Mutations in a helical minibinder modelled against a VOC domain-containing protein

The starting design is an 87-residue minibinder that lays three helices against its target, a VOC domain-containing protein. Every structure here is a prediction, and every statement about binding is inferred from those predictions, with no measurement behind it.

Target sequence: MLSQCKVGAIVFFVSDLNRSVEFYRGALGLPVNIVDGHDGSFAHADIGELTLVFIVQDVRPGESPVVVFSVDGGIDDYAEALARRGVEIVVPVSEAPDGGWSLDFVDPDRNVLSLHQPADRPRRG

Starting binder sequence: SDELFRRAFSVGKQFTRALREGRSLEELQGYLFEYIRLLQELRQEVRRLEEELPEDDEELQRAKRNYYQVKRFLVVMAPAFIERMSQ

This is the structural model for those sequences.
């Protein structure tokens, strides 16, 4: 049912940016770039079509990685299909700041996952 | 937590508008980091409520839903900023 969706990016929350860069670039050999600015720093690595993003947050384990499945439309149909399969939806379909629509659900271990559709796409297909 | 959610949602809209209008990288980065800061504040409020309230409390559950909504939109904002940087 989600095999046609895309995951273009995954956000990791990290507590110490340089330590994480030492791990992902140094130990794992990923092409990590640090973006510095007046308002703060973050890092990213492009791996094929996937972008990993590393954002500084003081969080508990399991609050990341942040995984969102991008859908072209029909989010209400996806929500109904998830519900029919017994999946727990923790945030029903709601508008996102870009004018698109999203929902949040959990896996059996209570990892939070999301769907997002862009603005100006029909919610049913 | 509703106030923090409304502020974060507004910043996300400002970022989206700024991106569409071709505003500077500095302005876009400012919105992105304001959003990140608000997310941390919202998460801290969820943690405080978890220490004080039972798991099924309605105020706590609402704060968690607000947190999830703000958190997931980073997957849209951050890659958009990174792509703009490469242009």
């Amino acid at each position: 049912m989600l095999s046609q969706c895309k995951v273009g990016a995954i956000v990791f929350f990290v507590s110490d940016l340089n330590r994480s860069v030492e791990f992902y670039r140094g130990a794992l050999g990923l092409p990590v770039n640090i973006v510095d600015g007046h308002d703060g720093s973050f890092a990213h690595a492009d791996i094929g079509e996937l972008t990993l993003v590393f954002i500084v947050q003081d969080v508990r384990p399991g609050e990341s990685p942040v995984v969102v499945f991008s859908v072209d439309g029909g989010i209400d149909d996806y929500a109904e299909a998830l519900a029919r399969r017994g999946v727990e939806i923790v945030v029903p379909v709601s508008e996102a700041p870009d004018g698109g629509w999203s929902l949040d659900f959990v896996d059996p271990d209570r990892n939070v996952l999301s769907l997002h559709q862009p603005a100006d796409r029909p919610r049913r297909g | 937590s509703d106030e923090l959610f409304r502020r974060a949602f507004s910043v996300g809209k400002q970022f989206t508008r700024a991106l569409r209008e071709g505003r500077s990288l500095e302005e876009l980065q400012g919105y992105l980091f304001e959003y990140i800061r608000l997310l941390q504040e919202l998460r801290q409020e969820v943690r405080r409520l978890e220490e004080e309230l039972p798991e099924d409390d309605e105020e706590l559950q609402r704060a968690k839903r607000n947190y999830y909504q703000v958190k997931r939109f980073l997957v849209v904002m951050a890659p958009a900023f990174i792509e703009r940087m490469s242009q």

Binder helix 3 runs across the target's strands, meeting nonpolar residues such as A9, V11, F13, V66 and V68. Helix 1 lies beside the target loop containing P97 and D98, while helix 2 reaches from the target's D39–F42 segment to its charged D58–E63 loop. Mutations always refer to the binder. Each variant is made from and compared with the reference, the best design so far, which is initially the starting design.

The first variant, F9Y+Y67L, is predicted to bind far more weakly than the reference. In the reference, binder F9 rests against target E95, A96 and P97, and binder Y67 hydrogen-bonds to target E63. Leucine cannot form that bond, but the variant has no reliable placement on the target, so the loss cannot be traced to either site.

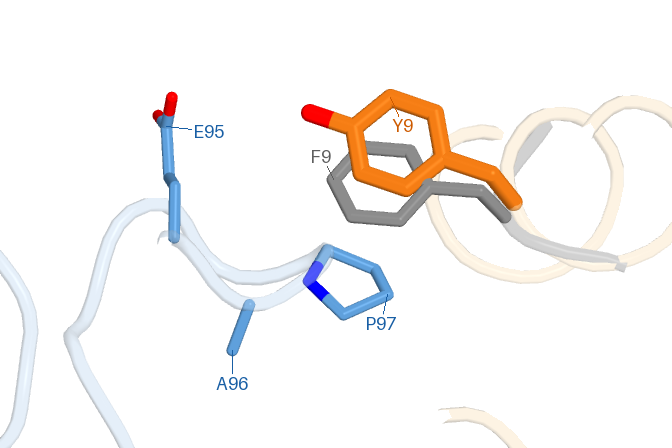
F9Y near target E95, A96 and P97, with the variant laid onto the earlier design's pose; in the close-ups the old side chain is gray, the new one orange and the target's residues blue. These views use one predicted model apiece and draw its polar contacts as dashes; the description keeps to bonds found in a majority of the models.

F9H+F73M scores far below the reference. Both binder phenylalanines lie against the target's E95–D98 stretch. The replacements still reach target A96 and P97, but H9 no longer touches E95 and M73 no longer touches D98. Binder R72 also loses its hydrogen bond to target S94. Broad aromatic rings may cover this stretch better than a smaller polar ring and a flexible chain.

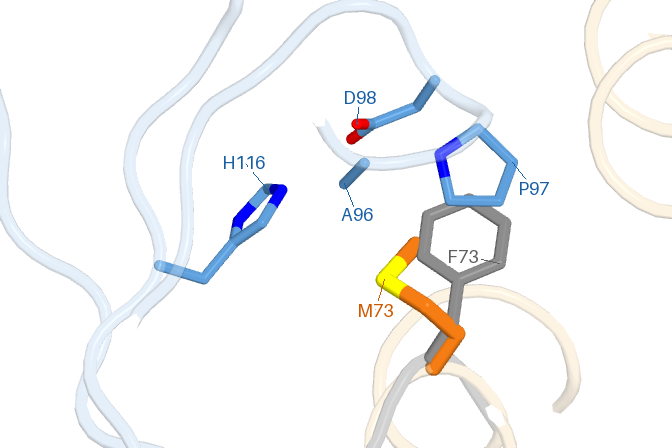
F73M with target A96, P97, D98 and H116.

For Q69W+R72V the predicted effect is strongly negative, and the binding mode becomes uncertain. Binder Q69 and R72 both hydrogen-bond to target S94 in the reference, where R72 also forms a salt bridge with target D104. Valine has neither the length nor the charge to pair with that aspartate, and tryptophan may be too bulky beside target V91.

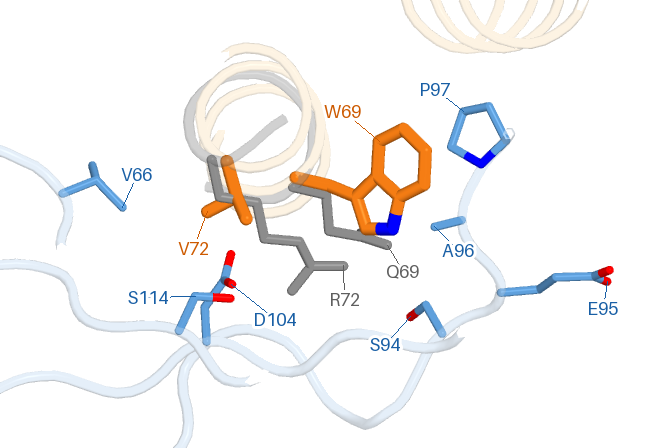
R72V and Q69W with target residues including S94, D104 and S114.

G12N+Q69F also ranks much lower, with no dependable model of the complex. Binder G12 only grazes target P97, but asparagine adds a side chain where there may be little room. At binder position 69, phenylalanine replaces a slender polar residue with a rigid ring next to target V91 and S94. Crowding at either site is plausible.

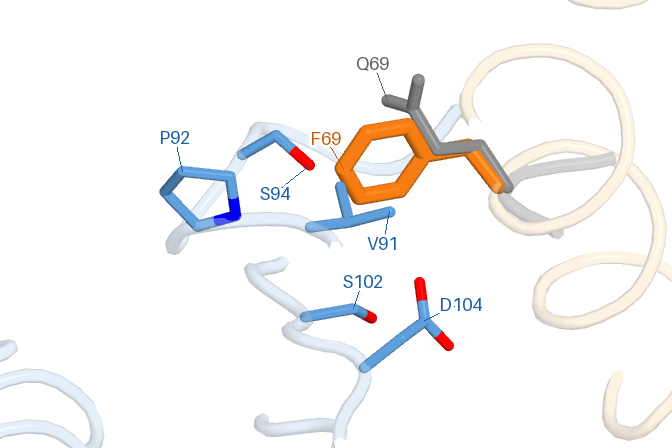
Q69F near target V91, S94 and D104, with the variant laid onto the earlier design's pose.

F73L+P79E is markedly inferior by the score. Binder L73 touches only target P97, whereas phenylalanine also covered A96 and D98, and the bond from binder R72 to target S94 disappears. Binder E79 keeps proline's contact with target A9 and adds G8. Gains elsewhere, including a salt bridge from binder R47 to target E63, do not compensate. Reduced coverage at position 73 is a reasonable suspect, although it is not tested alone.

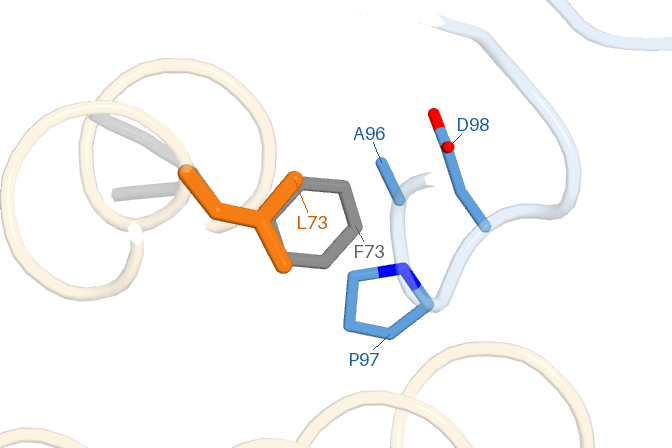
F73L with target A96, P97 and D98.

L32R+Y67G is predicted to bind much more weakly and finds no well-defined position. Binder L32 makes only marginal contact with target F42, so arginine may chiefly disturb the binder's own packing. Glycine at 67 removes the whole side chain that reached target E63 and is likely to loosen helix 3.

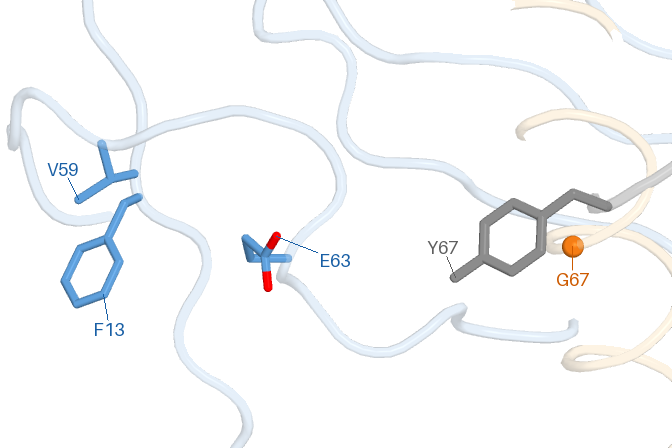
Y67G with target F13, V59 and E63.

The variant F9S+I36S falls far below the reference in score, and its placement is unresolved. Binder I36 originally sits against target I55, with its backbone hydrogen-bonded to target Q57. Serine could keep a backbone bond, but it offers little nonpolar surface to I55 or, at position 9, to target P97. Two separate patches probably lose support at once.

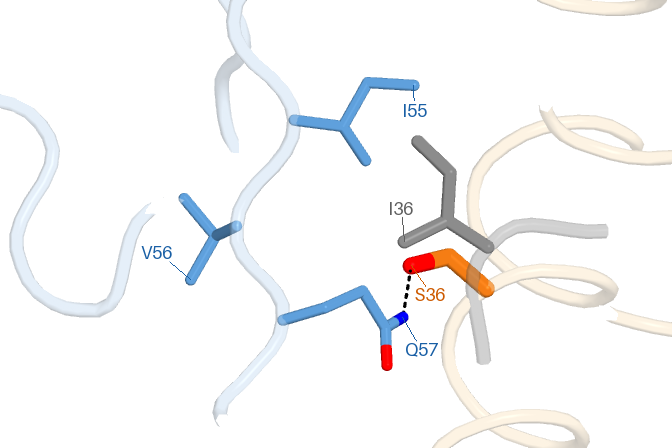
I36S with target I55, V56 and Q57.

With R20L+V75F, the predicted effect is again sharply negative, and no trustworthy arrangement emerges. Leucine cannot reproduce the hydrogen bond from binder R20 to the backbone of target D98. Binder V75 nestles among target A9, V11, V66 and V68, a hollow that may well be too small for a phenyl ring.

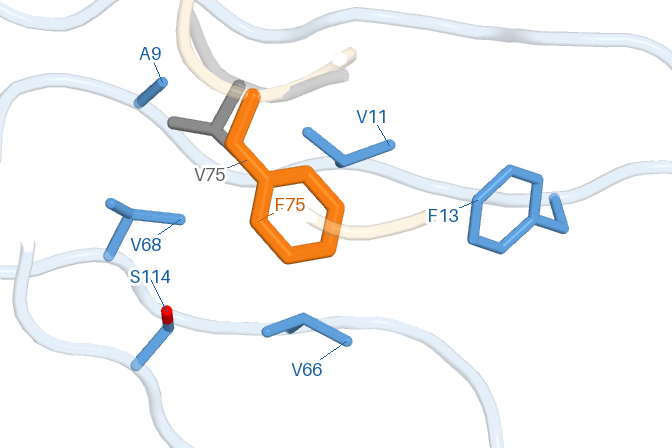
V75F with target residues including A9, V11, V66 and V68.

F33A+K71I ranks far lower, leaving the docking uncertain. Binder F33 spans target D39 through F42, which alanine is too small to do. Binder K71 lays its chain along target F13 and V66 and hydrogen-bonds to the backbone of E63. Isoleucine retains nonpolar character but lacks both the reach and the donor group.

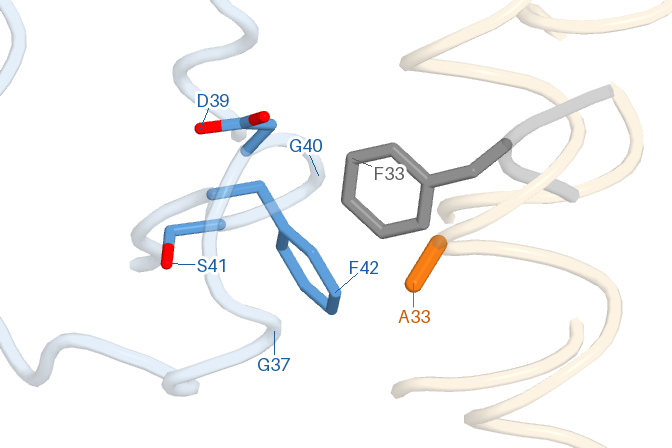
F33A with target G37, D39, G40, S41 and F42.

L74M+V75I scores much worse than the reference. Binder M74 keeps target I55 but loses F13, while binder I75 trades target V11 and V66 for V67. Polar links also vanish, from binder Q40, E50 and Y67 to target D58, R60 and E63, respectively. Both mutations are chemically conservative, which suggests that the fit here depends on precise shape as well as hydrophobicity.

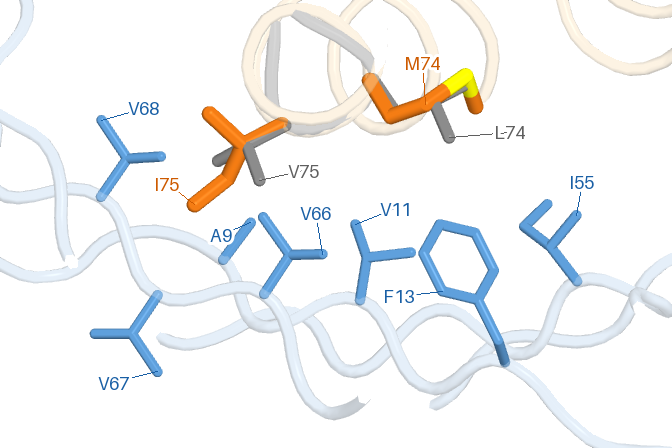
V75I and L74M with target A9, V11, F13, I55, V66, V67 and V68.

K13I+R43N is greatly inferior by the score, and its orientation on the target is unclear. In the reference, binder K13 leans on target P97, and binder R43 lies against target V59 and pairs with E63. Asparagine removes a positive charge near target R60, but it also forfeits the salt bridge, which may matter more.

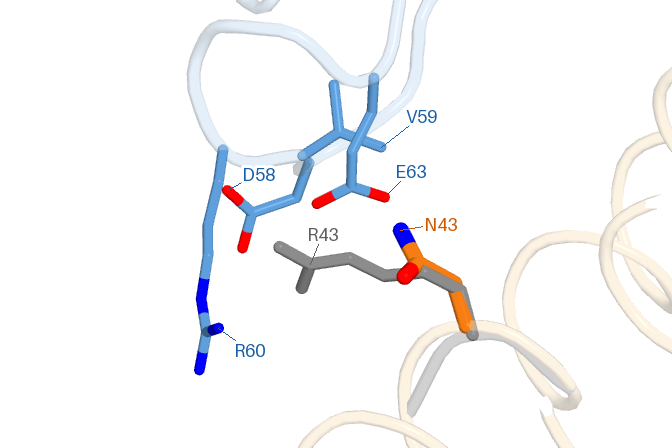
R43N near target D58, V59, R60 and E63, with the variant laid onto the earlier design's pose.

F9L+Y67L is predicted to bind far more weakly. Neither leucine keeps a consistent contact with the target. Helix 1 appears to shift: binder K13 leaves target P97, and binder T16 exchanges contact with target D98 for a hydrogen bond to the P97 backbone. Y67L is shared with the first variant and could contribute to both losses, though position 9 changes in each.

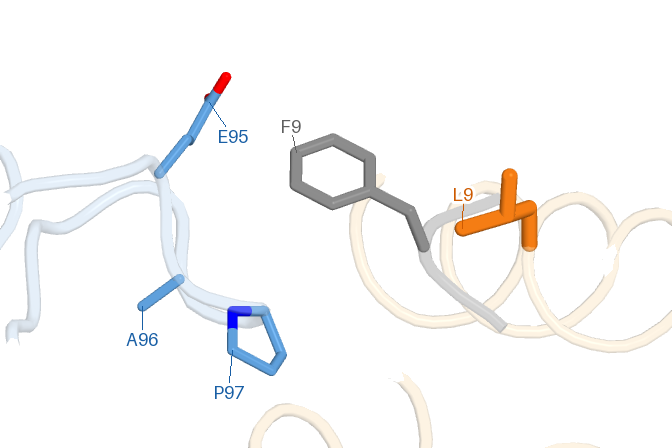
F9L with target E95, A96 and P97.

R20Q+M85A ranks about level with the reference, which is retained. Binder Q20 does not maintain the bond to the target D98 backbone, and binder A85 no longer reaches target V35. Binder F81 picks up V35 instead, and binder L32 settles against target F42. Both original contacts therefore seem dispensable, which points toward V75F in the earlier R20L+V75F loss.

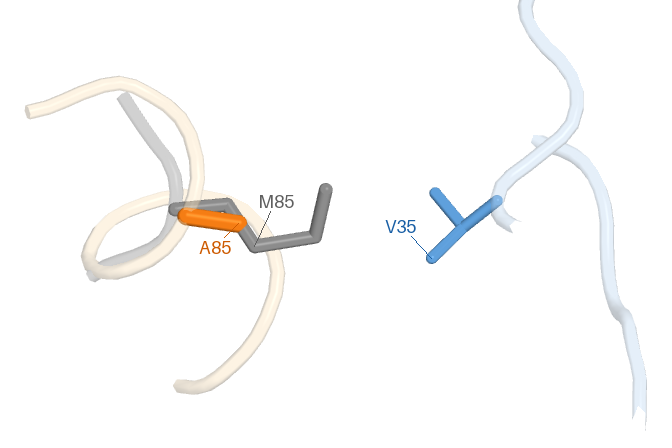
M85A with target V35.

For Y67F+V75Q the predicted effect is strongly negative, with no convincing bound arrangement. Binder F67 keeps the ring but lacks the hydroxyl that bonded to target E63. Glutamine at 75 would put a longer, polar side chain among the target's alanine and valines, probably without good hydrogen-bond partners.

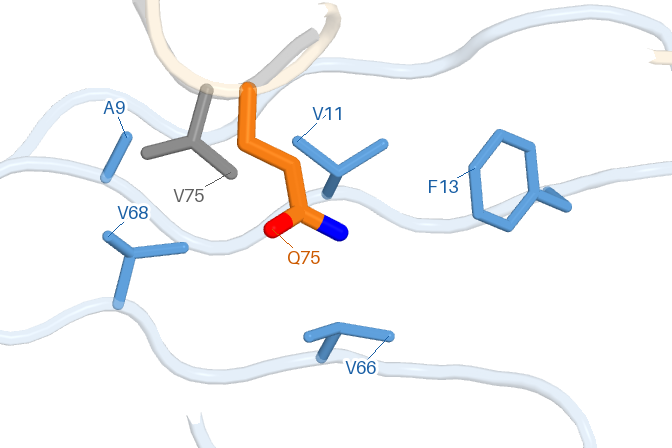
V75Q with target A9, V11, F13, V66 and V68.

K71R+P79L is predicted to bind more tightly and becomes the reference. Binder R71 preserves lysine's contacts with target F13, V66 and the E63 backbone, and adds a hydrogen bond to the backbone of target V112. Binder L79 touches target G8 as well as A9. Arginine's extra donors may help, as may removing a proline from helix 3, but the two are not separated.

Elsewhere in this variant, binder R47 pairs with target E63, and binder R72 and I82 gain contact with target V68 and V53, respectively. Binder R43 leaves target V59. The hydrogen bonds from binder Y67 to target E63 and from binder R72 to target S94 are lost, so neither appears essential.

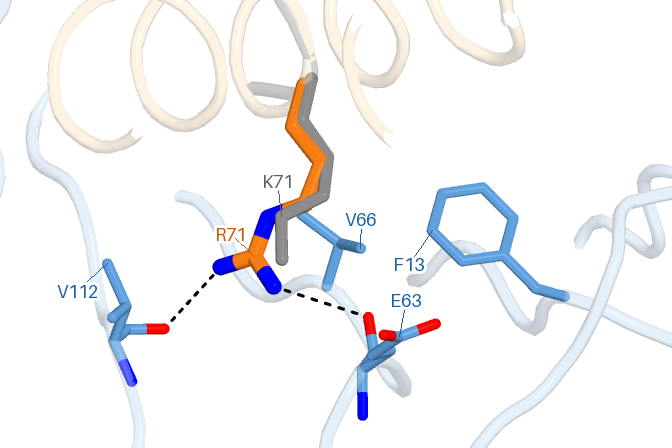
K71R with target F13, E63, V66 and V112.

K13R+R71Y scores far below this new reference. Binder R13 touches target P97 just as lysine did. Binder Y71, however, keeps only target V66, losing F13 and the backbone hydrogen bonds, and neighboring binder L74 also loses F13. Binder R72 regains its bond to target S94 without rescuing the result. The contacts suggest that a rigid ring at 71 cannot follow the path of a long, flexible, basic side chain.

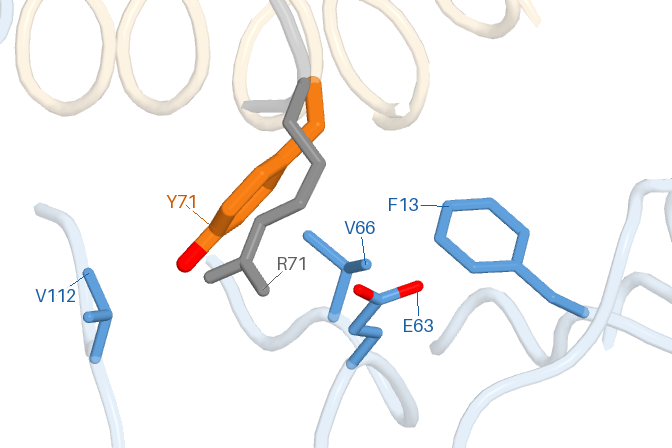
R71Y with target F13, E63, V66 and V112.

F9Y+L79E is superior by the score, and both mutations are carried forward alongside R71. Binder Y9 keeps the ring's contacts with target E95, A96 and P97 and adds hydrogen bonds to the E95 and A96 backbone, a plausible source of the gain. Binder E79 touches target G8 and A9 as leucine did, so its contacts reveal no clear advantage. Binder R43 returns to target V59. Both Y9 and E79 appeared earlier in much lower-ranked variants, suggesting that those losses arose from the partner mutations, Y67L and F73L, or from the different background.

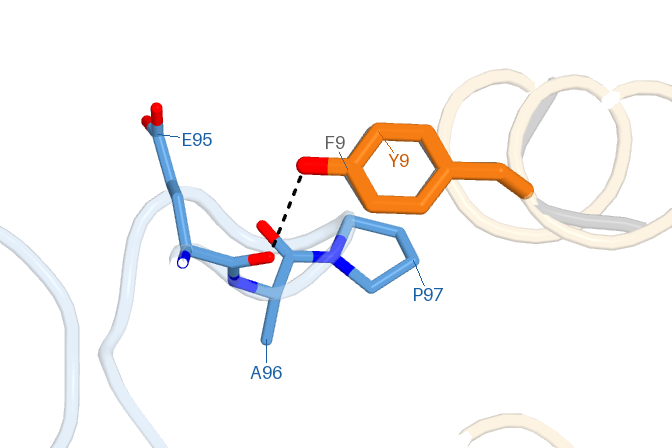
F9Y with target E95, A96 and P97.

R43M+L74E ranks lower than the reference and is not kept. Binder M43 touches target F13 but gives up arginine's hydrogen bond to Q57, contact with V59 and salt bridge to E63. Binder E74 stays beside target I55 and loses F13, bringing a charge to a nonpolar patch. New hydrogen bonds from binder Q40 and Q44 to target D58 apparently do not make up the difference.

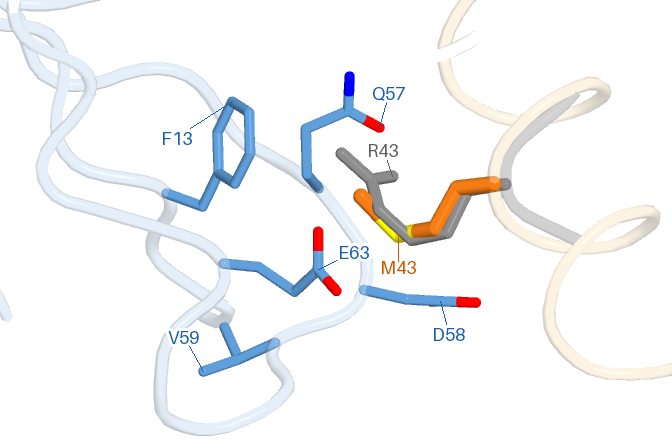
R43M with target F13, Q57, D58, V59 and E63.

The best design overall is F9Y+K71R+P79E relative to the start. It ranks far higher than the starting design, and its interface is predicted with confidence.

Final binder sequence: SDELFRRAYSVGKQFTRALREGRSLEELQGYLFEYIRLLQELRQEVRRLEEELPEDDEELQRAKRNYYQVRRFLVVMAEAFIERMSQ

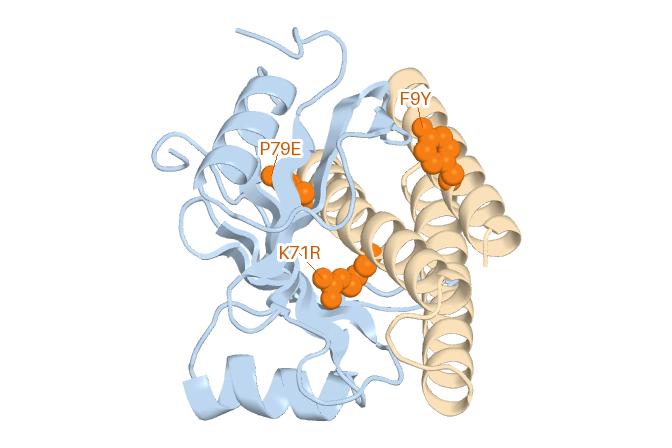
The whole final complex, with the target pale blue, the binder pale orange and the side chains that differ from the start as orange spheres.

Because every variant carries two mutations, the preferences at single positions remain inferences. Against the target's strands, the predictions favor closely fitted nonpolar side chains: binder V75 among target A9, V11, V66 and V68, and binder L74 against target F13 and I55. Binder I36 and F33 extend this coverage to target I55 and F42. Around target A96 and P97, aromatic rings are favored at binder positions 9 and 73, with tyrosine at 9 also able to bond to the backbone.

The predictions also favor long, basic side chains on the binder: R71 lying along target F13 and V66 to reach the E63 backbone, R72 paired with target D104, and R43 and R47 paired with target E63. Binder position 79 accepts leucine or glutamate, and positions 20 and 85 tolerate shorter residues. The changes to avoid, by these predictions, are enlarging V75 or making it polar, placing charge at 74, shrinking the rings at 9, 33 or 73, putting bulky rings at 69 or 71, and removing the positive charge at 43 or 72. Y67 is also best retained: every variant that replaces it scores far lower, although its hydrogen bond alone does not explain why.